# Reshaping a minibinder against ribosomal silencing factor RsfS

The surface this binder covers on RsfS, a ribosomal silencing factor from Alphaproteobacteria, spans a face of β-strands, neighbouring loops and a helical patch rich in aromatic side chains. The binder has 76 residues in three helices.

Target sequence: MLNAQATEAASDVRPADHSDAGATANEIDPALVLETVQTVLDDNKAEDIVSFDLRNRTSVSDHMVICSGRSTTHVGALAEYMRQDLKKIGADIVAITGTGQGDWICVDANSVVVHIFRPEVRAYYQLEKMWDPKFDVNANANAA

Starting binder: MEEEKELKRFEKFLKFLKKAMKEFPDKIIIILLIMFKYRLKKWLKNGVSDKEIKEKVEEYINYFENVIKKIKKKIQ

Predicted complex (target, then binder):
Amino acid sequence: MLNAQATEAASDVRPADHSDAGATANEIDPALVLETVQTVLDDNKAEDIVSFDLRNRTSVSDHMVICSGRSTTHVGALAEYMRQDLKKIGADIVAITGTGQGDWICVDANSVVVHIFRPEVRAYYQLEKMWDPKFDVNANANAA
Amino acid sequence: MEEEKELKRFEKFLKFLKKAMKEFPDKIIIILLIMFKYRLKKWLKNGVSDKEIKEKVEEYINYFENVIKKIKKKIQ
Repeated sequence: MLNAQATEAASDVRPADHSDAGATANEIDPALVLETVQTVLDDNKAEDIVSFDLRNRTSVSDHMVICSGRSTTHVGALAEYMRQDLKKIGADIVAITGTGQGDWICVDANSVVVHIFRPEVRAYYQLEKMWDPKFDVNANANAA
Repeated sequence: MEEEKELKRFEKFLKFLKKAMKEFPDKIIIILLIMFKYRLKKWLKNGVSDKEIKEKVEEYINYFENVIKKIKKKIQ
């Protein structure tokens, strides 16, 4: 069951680290952001990590990373560790949003957007199908 | 000039999103809508100097809030 109530509660999880990143945070190399994200996920045993290079496909971000956590606690821990490490490198964290139940969390680090799901929620949403080359072929008419 | 470029970037994504809404389940689309909404909200919070662009961004935010609300009702 997906509870829509918490998707509007993004204000509960905000980038409190903006205080030290005032005028300079948004200049971090996207490759370093991506490396940081991937290292956090790998070190903390996130499952089924998939990365998409979006630089020539959409203007949302340079990269999108999708992964699974084994429990609502693990999903939350992954997001928190990611927040901490992104803060250490001065990355611009636009928002950390989710359902409030730990079954899906989105960490928007501007150049890299990370979606952390419980496996059953990930299977339900099938977000990575939007970036599957098969669907991209169907969207090539959209390049016009 | 830079605000105009940023607006064009969001409008290009909006075109993609509208096409995707016809091809993919609402449940997938809602994730992108929420992310895009918060991107626009952050842009407003950081300041948009061009009044016309600010008004368009506010219109887009309202549009996304309404669509998200409708989708949440359907999913529930």

All structures here are computed, as is every judgment that binding rises, falls or holds steady; nothing is measured.

At the start, the binder's first helix meets target S59, V60, M130 and W131. Its second helix runs from target Y125 across W104 and V113 to the acidic D108 and D92. Each design makes substitutions in the best binder so far, called the parent, and is compared with it.

## K5→R

What is the verdict on K5→R? Neutral, by prediction. Neither side chain at this first-helix position keeps hold of the target. The binder shifts, bringing its F16 against target T58 and losing a hydrogen bond to target S59 and salt bridges to target E8. The parent stays.

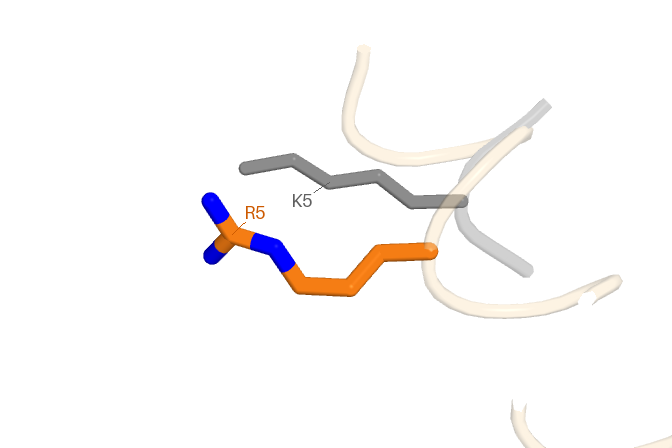
K5→R, with no target residue near enough to draw; close-ups show old side chains in gray, new ones in orange and target residues in blue. Only one of the repeated predictions is pictured each time, with dashes for its possible hydrogen bonds; the description keeps to bonds found in a majority of the models.

## P25→K + K27→E + I31→M

Does P25→K + K27→E + I31→M make the binder bind better? Yes, predicted binding rises sharply, and this becomes the parent. In the binder's loop, K25 lies against target Y124 and Y125, where proline had no steady contact. In the second helix, E27 keeps target Y125 but releases Y124. M31 trades target Y125 for T97 and C106 while keeping W104, perhaps because flexible methionine reaches further across the strands. The shifted pose also pairs binder R9 with target D62. No one substitution can take the credit.

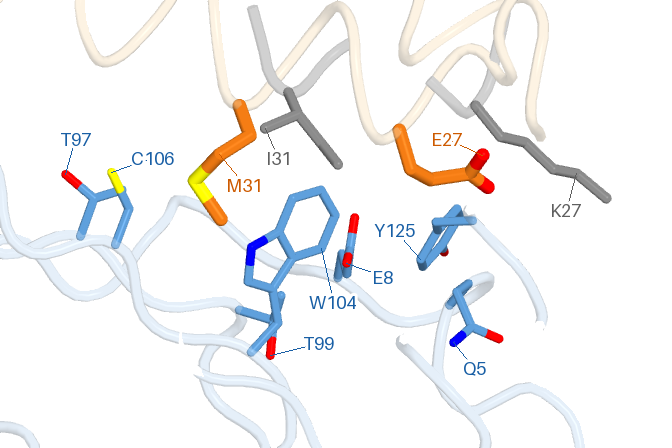
I31→M and K27→E with target T97, W104, C106 and Y125.

## K12→Q + F16→I

Should K12→Q + F16→I go into affinity maturation? No; the pair is predicted to undermine binding severely, and no reliable pose emerges. In the parent's first helix, K12 only grazes target T58, whereas F16 nestles against target M130, W131, F135 and D136. Losing that ring from a mostly hydrophobic patch is the likelier cause.

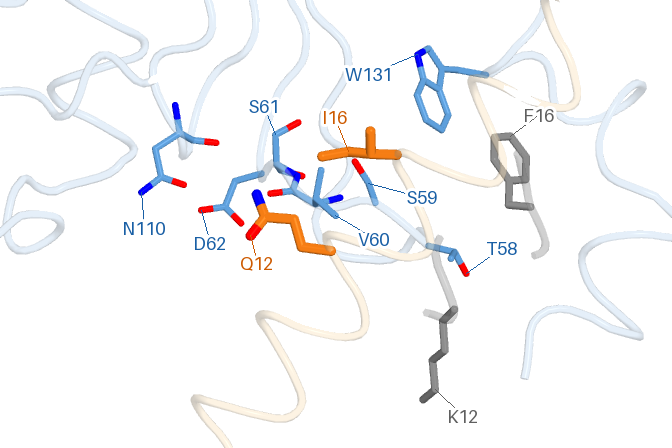
F16→I and K12→Q laid onto the parent's pose, near target T58, V60 and W131.

## F13→W + K15→L + F24→I

Would ordering F13→W + K15→L + F24→I give a better binder? No, a much worse one is predicted. First-helix F13 had covered target T58 through V60 and W131, and loop residue F24 had rested on target K129, M130 and F135. The binder now sits differently, and neither replacement holds a contact. Position 15 has none before or after, so the phenylalanines probably matter more.

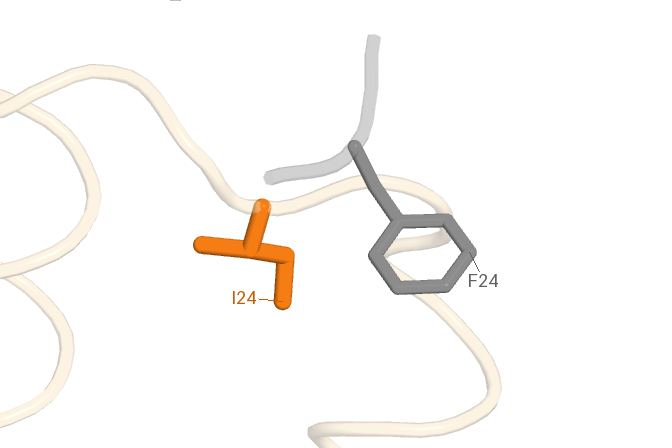
F24→I, with the old binder laid onto the new pose and no target residue near enough to draw.

## E27→Y + Y38→V

How does E27→Y + Y38→V fare? It is strongly detrimental in the prediction. Y27 touches target Y125 just as glutamate did. Further along the second helix, Y38 had leaned on target V13 and A95, while the shorter valine only brushes target V94 and A95. Binder M31 also leaves target T97, and binder R39 stops packing against target D108, suggesting a looser fit along the strands.

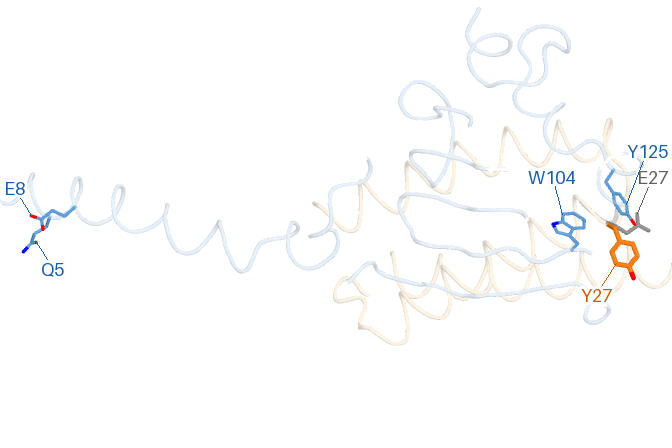
E27→Y beside target W104 and Y125.

## F16→H + E27→N + M31→L

Does F16→H + E27→N + M31→L improve binding? No, predicted binding falls. The more polar H16 abandons the target's M130, W131 and F135 patch for T58. N27 touches target Y124 and Y125, and L31 swaps target T97 and C106 for F117 and Y125, keeping W104. As the pose shifts, binder R9 loses its salt bridge to target D62. The result again fits a preference for phenylalanine at 16, without isolating it.

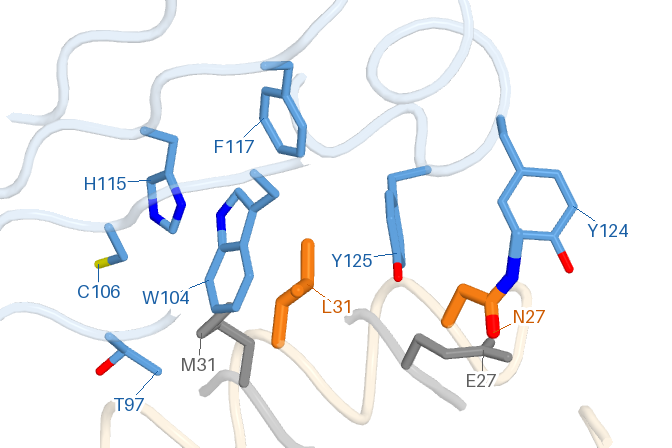
M31→L and E27→N with target T97, W104, C106, F117 and Y125.

## K19→A

Is K19→A worth taking into affinity maturation? It is optional; predicted binding seems unaffected. This first-helix lysine has no lasting target contact, and alanine merely skims target F135. The parent is kept.

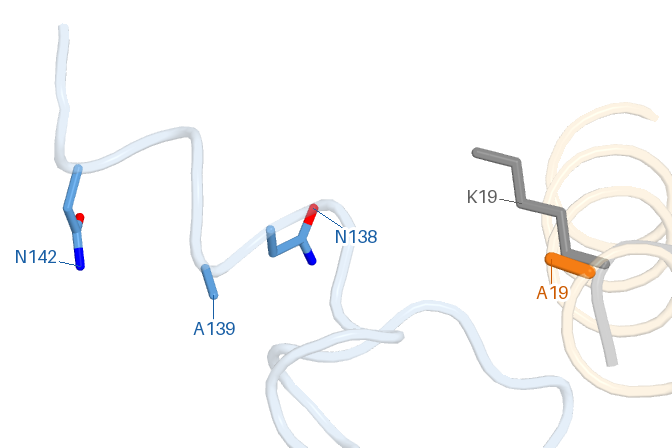
K19→A near target N138, A139 and N142.

## E23→Y + E27→P

Would a binder with E23→Y + E27→P be an upgrade? No, it is expected to bind far worse. E23, ending the first helix, had rested on target F135; tyrosine finds no stable partner in the new pose. P27 still touches target Y125, but proline restricts the backbone and may disturb the start of the second helix.

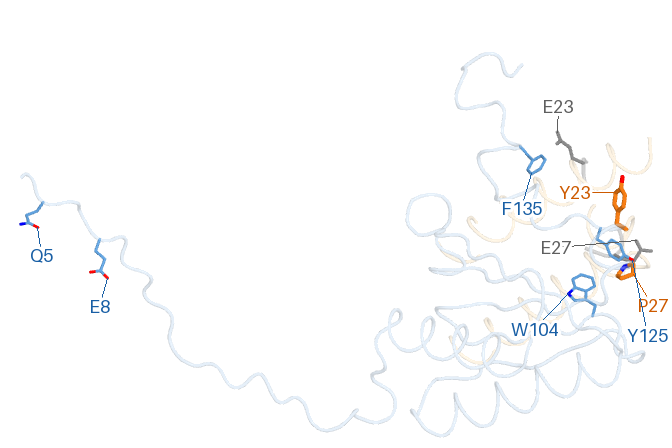
E27→P and E23→Y with target W104, Y125 and F135.

## I28→V + R39→K

What is the verdict on I28→V + R39→K? Beneficial, by prediction, and both second-helix substitutions carry forward. V28 keeps target W104 and Y125 but releases L127, which binder F24 picks up. K39 preserves arginine's salt bridge to target D108, its packing on V60 and its hydrogen bond to the N110 backbone, while giving up V94 and other hydrogen bonds. Slimmer side chains may let the helix settle more comfortably, though the contacts alone do not explain the gain.

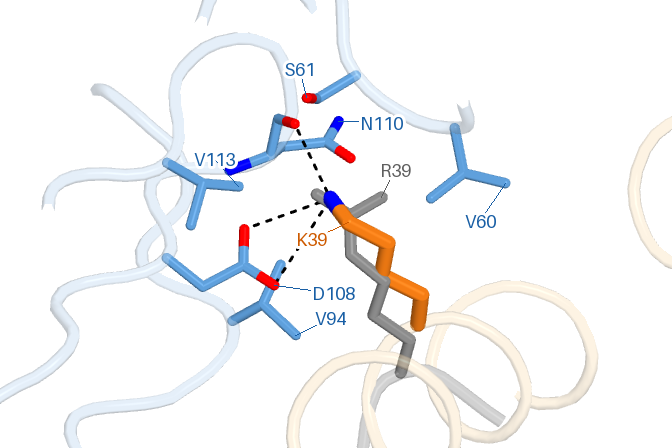
R39→K among target V60, D108 and N110.

## K12→I + F36→G + Y38→F

Does K12→I + F36→G + Y38→F strengthen binding? No, modelled binding drops steeply. The pose shifts: position 12 leaves target T58 to graze Q126, K129 and M130, and position 38 leaves target A95 to graze V60. Binder R9 and F13 both lose target S59. Position 36 only brushes target V60 either way, but glycine could weaken the second helix from within.

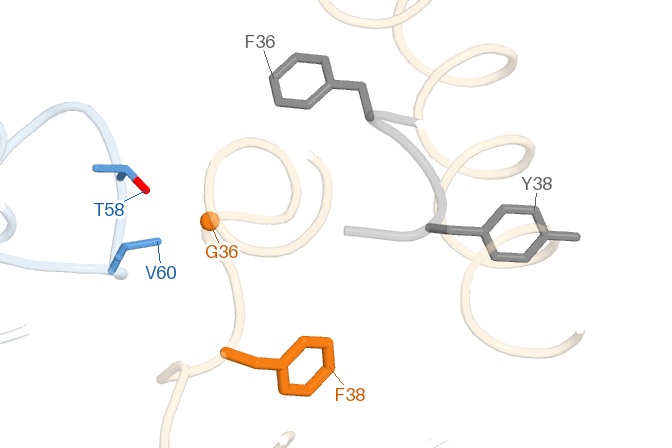
Y38→F and F36→G near target T58 and V60, with the old binder laid onto the new pose.

## L32→D + K39→F

Should L32→D + K39→F go forward? No; it is predicted to damage binding badly, leaving no dependable pose. Aspartate puts a charge where L32 met the target's hydrophobic L127 and M130, and phenylalanine cannot replace the salt bridge from K39 to target D108. Either mismatch might be enough.

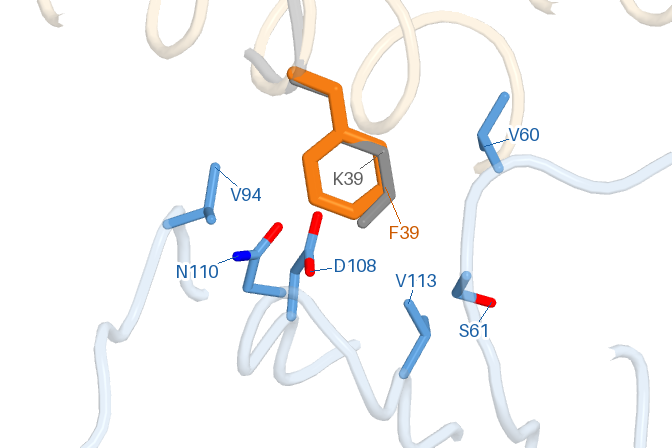
K39→F laid onto the parent's pose, near target V60, D108 and N110.

## Y38→E

Would ordering Y38→E give a better binder? Yes, a better one is predicted, and it becomes the parent. Glutamate lies against target A95 as tyrosine did, and binder M31 loses a contact with target G98. No new interaction explains the gain, but this single substitution shows that position 38 needs no aromatic ring.

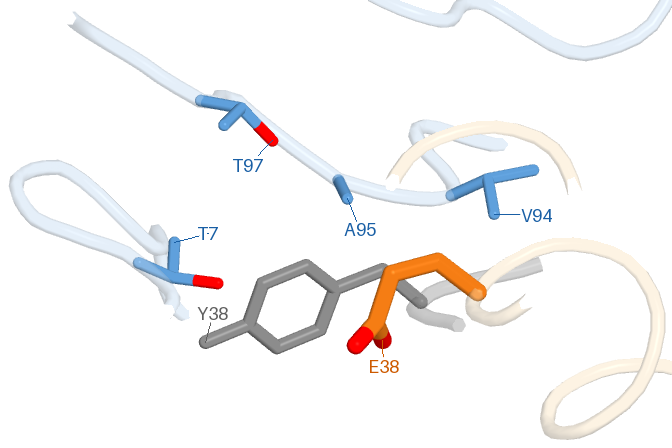
Y38→E beside target V94, A95 and T97.

## R9→M + M31→V

How does R9→M + M31→V come out? Strongly detrimental, according to the prediction. First-helix R9 had hydrogen-bonded to the backbone of target S59 and packed against V60; methionine hardly reaches S59. The shorter V31 touches target W104 and C106 but loses T97. The binder shifts, pulling its F10 off target V60 and its F13 off target S59. Either substitution could be responsible.

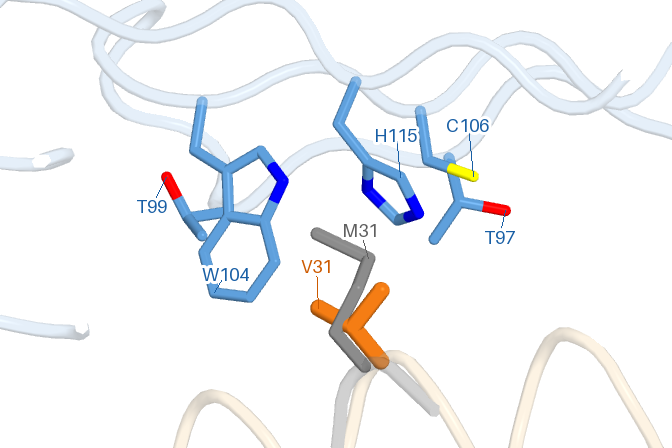
M31→V facing target T97, W104 and C106.

## N46→K

Does N46→K make the binder bind better? No, predicted binding stays about the same, so the parent stands. Late in the second helix, asparagine had no steady contact, while lysine forms a salt bridge with target D92. Binder K42 already pairs with that aspartate, which may be why another partner adds little.

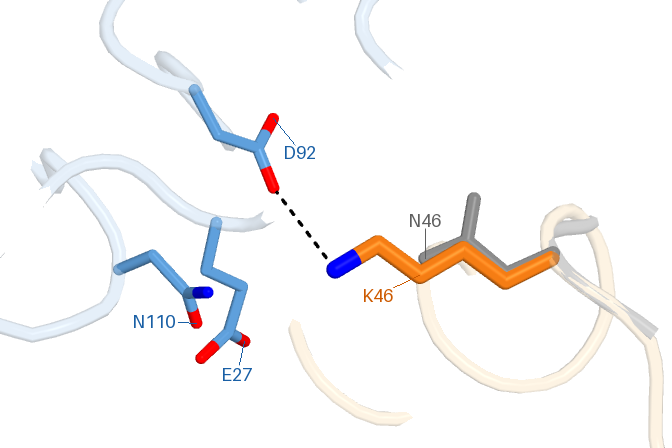
N46→K near target D92 and N110, with the old binder laid onto the new pose.

## R9→K

Should R9→K join affinity maturation? It is optional; computed binding is about level, and the parent keeps arginine. Lysine only skims target S59 and V60, without the backbone hydrogen bond. That bond therefore seems dispensable, so the loss with R9→M + M31→V more likely reflects the missing charge or the shorter residue at 31.

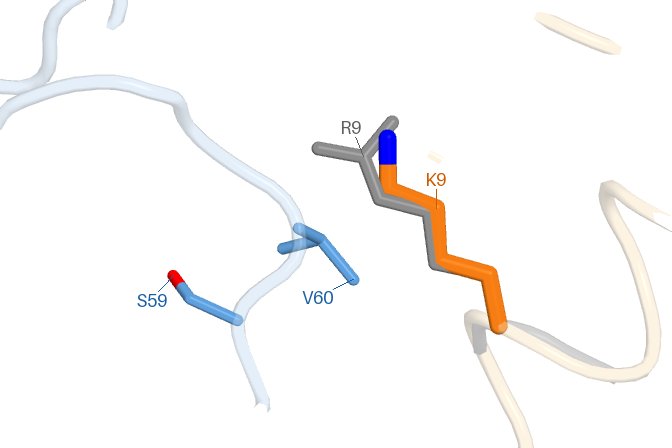
R9→K beside target S59 and V60, with the old binder laid onto the new pose.

## K25→W + K42→H

Would K25→W + K42→H be a better binder to order? No, it is predicted to be far worse, with no trustworthy pose. K25 had lain along target Y124 and Y125, where tryptophan may be too bulky. K42 had paired with target D92 and rested on V94, a job that shorter, mostly uncharged histidine probably does poorly.

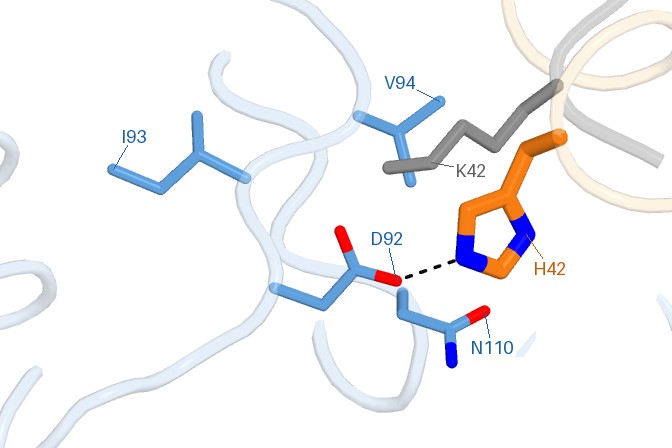
K42→H near target D92, V94 and N110.

## A20→I + I29→M

What is the verdict on A20→I + I29→M? Predicted to be beneficial, and both enter the parent. In the first helix, A20 had no steady contact, whereas I20 reaches target M130 and F135. Second-helix position 29 holds no target contact in either form, and binder F13 loses target T58. Fuller cover of the hydrophobic patch is the plausible explanation, although A20→I is not tried alone.

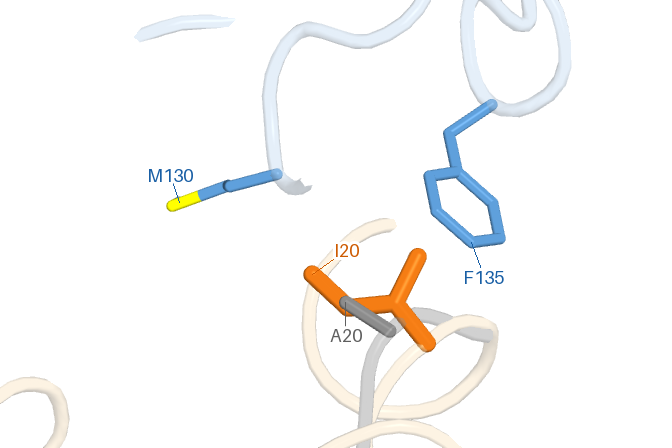
A20→I against target M130 and F135.

## K5→R + K42→F

Does K5→R + K42→F raise binding? No, predicted binding is much weaker. Position 5 still has no steady contact. F42 lies against target D92, V94 and N110 in a different pose, without lysine's salt bridge. Since K5→R alone was neutral in an earlier parent, suspicion falls on K42→F.

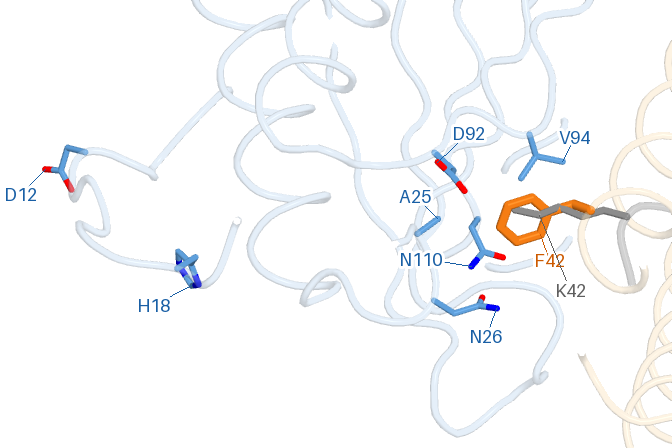
K42→F with target D92, V94 and N110.

## M35→V + K42→F

Should M35→V + K42→F go into affinity maturation? No; binding is expected to suffer heavily, and no convincing pose is found. Valine may be too short to reach target V113 as second-helix M35 did, and the salt bridge from position 42 to target D92 is again forfeited.

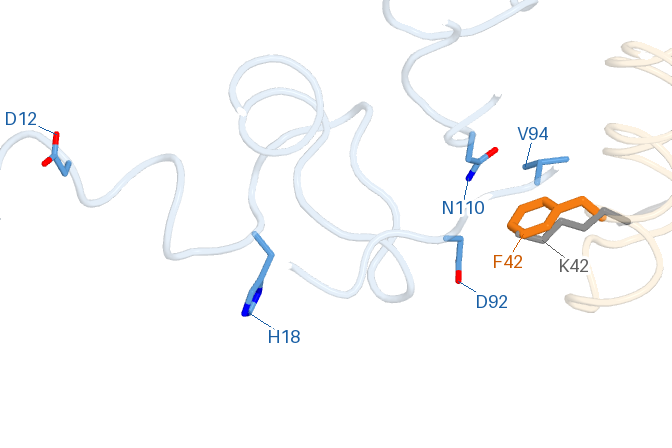
M35→V + K42→F, showing the position 42 substitution near target D92, V94 and N110.

## What the target wants

The best design overall carries P25→K + K27→E + I31→M, I28→V + R39→K, Y38→E and A20→I + I29→M. It is predicted to bind far better than the starting binder, with a confidently modelled interface.

Final binder: MEEEKELKRFEKFLKFLKKIMKEFKDEVMIMLLIMFKEKLKKWLKNGVSDKEIKEKVEEYINYFENVIKKIKKKIQ

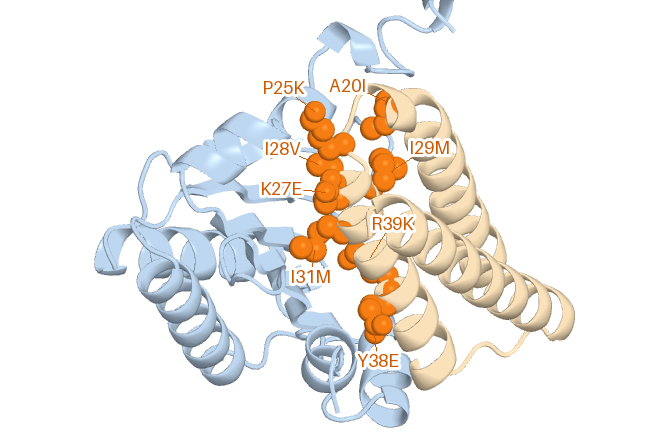
The whole final complex, with the target pale blue, the binder pale orange and side chains that differ from the start as orange spheres.

The predictions favor hydrophobic cover for the target's helical patch of L127, M130, W131 and F135, supplied by binder F13, F16, I20, F24 and L32. Target V60 takes binder F10 and F13, with arginine or lysine at binder position 9 alongside. Target Y125 is met by binder K25, E27 and V28. Across the strands, the favored designs use long, flexible methionines: M31 on target T97, W104 and C106, and M35 on target V113. Binder position 38, over target A95, does better with glutamate than tyrosine.

At the acidic edge, the predictions favor lysines: binder K39 for target D108 and binder K42 for target D92. A further lysine at 46 adds nothing evident, and binder positions 5 and 19 tolerate the substitutions tried.

The predictions disfavor designs that remove those salt bridges, replace the phenylalanines at 13, 16 or 24, shorten the methionines, put a charge at 32, or bring proline or glycine into the second helix. Most of these warnings come from combined substitutions, so they are firmer about the combinations than about any single residue.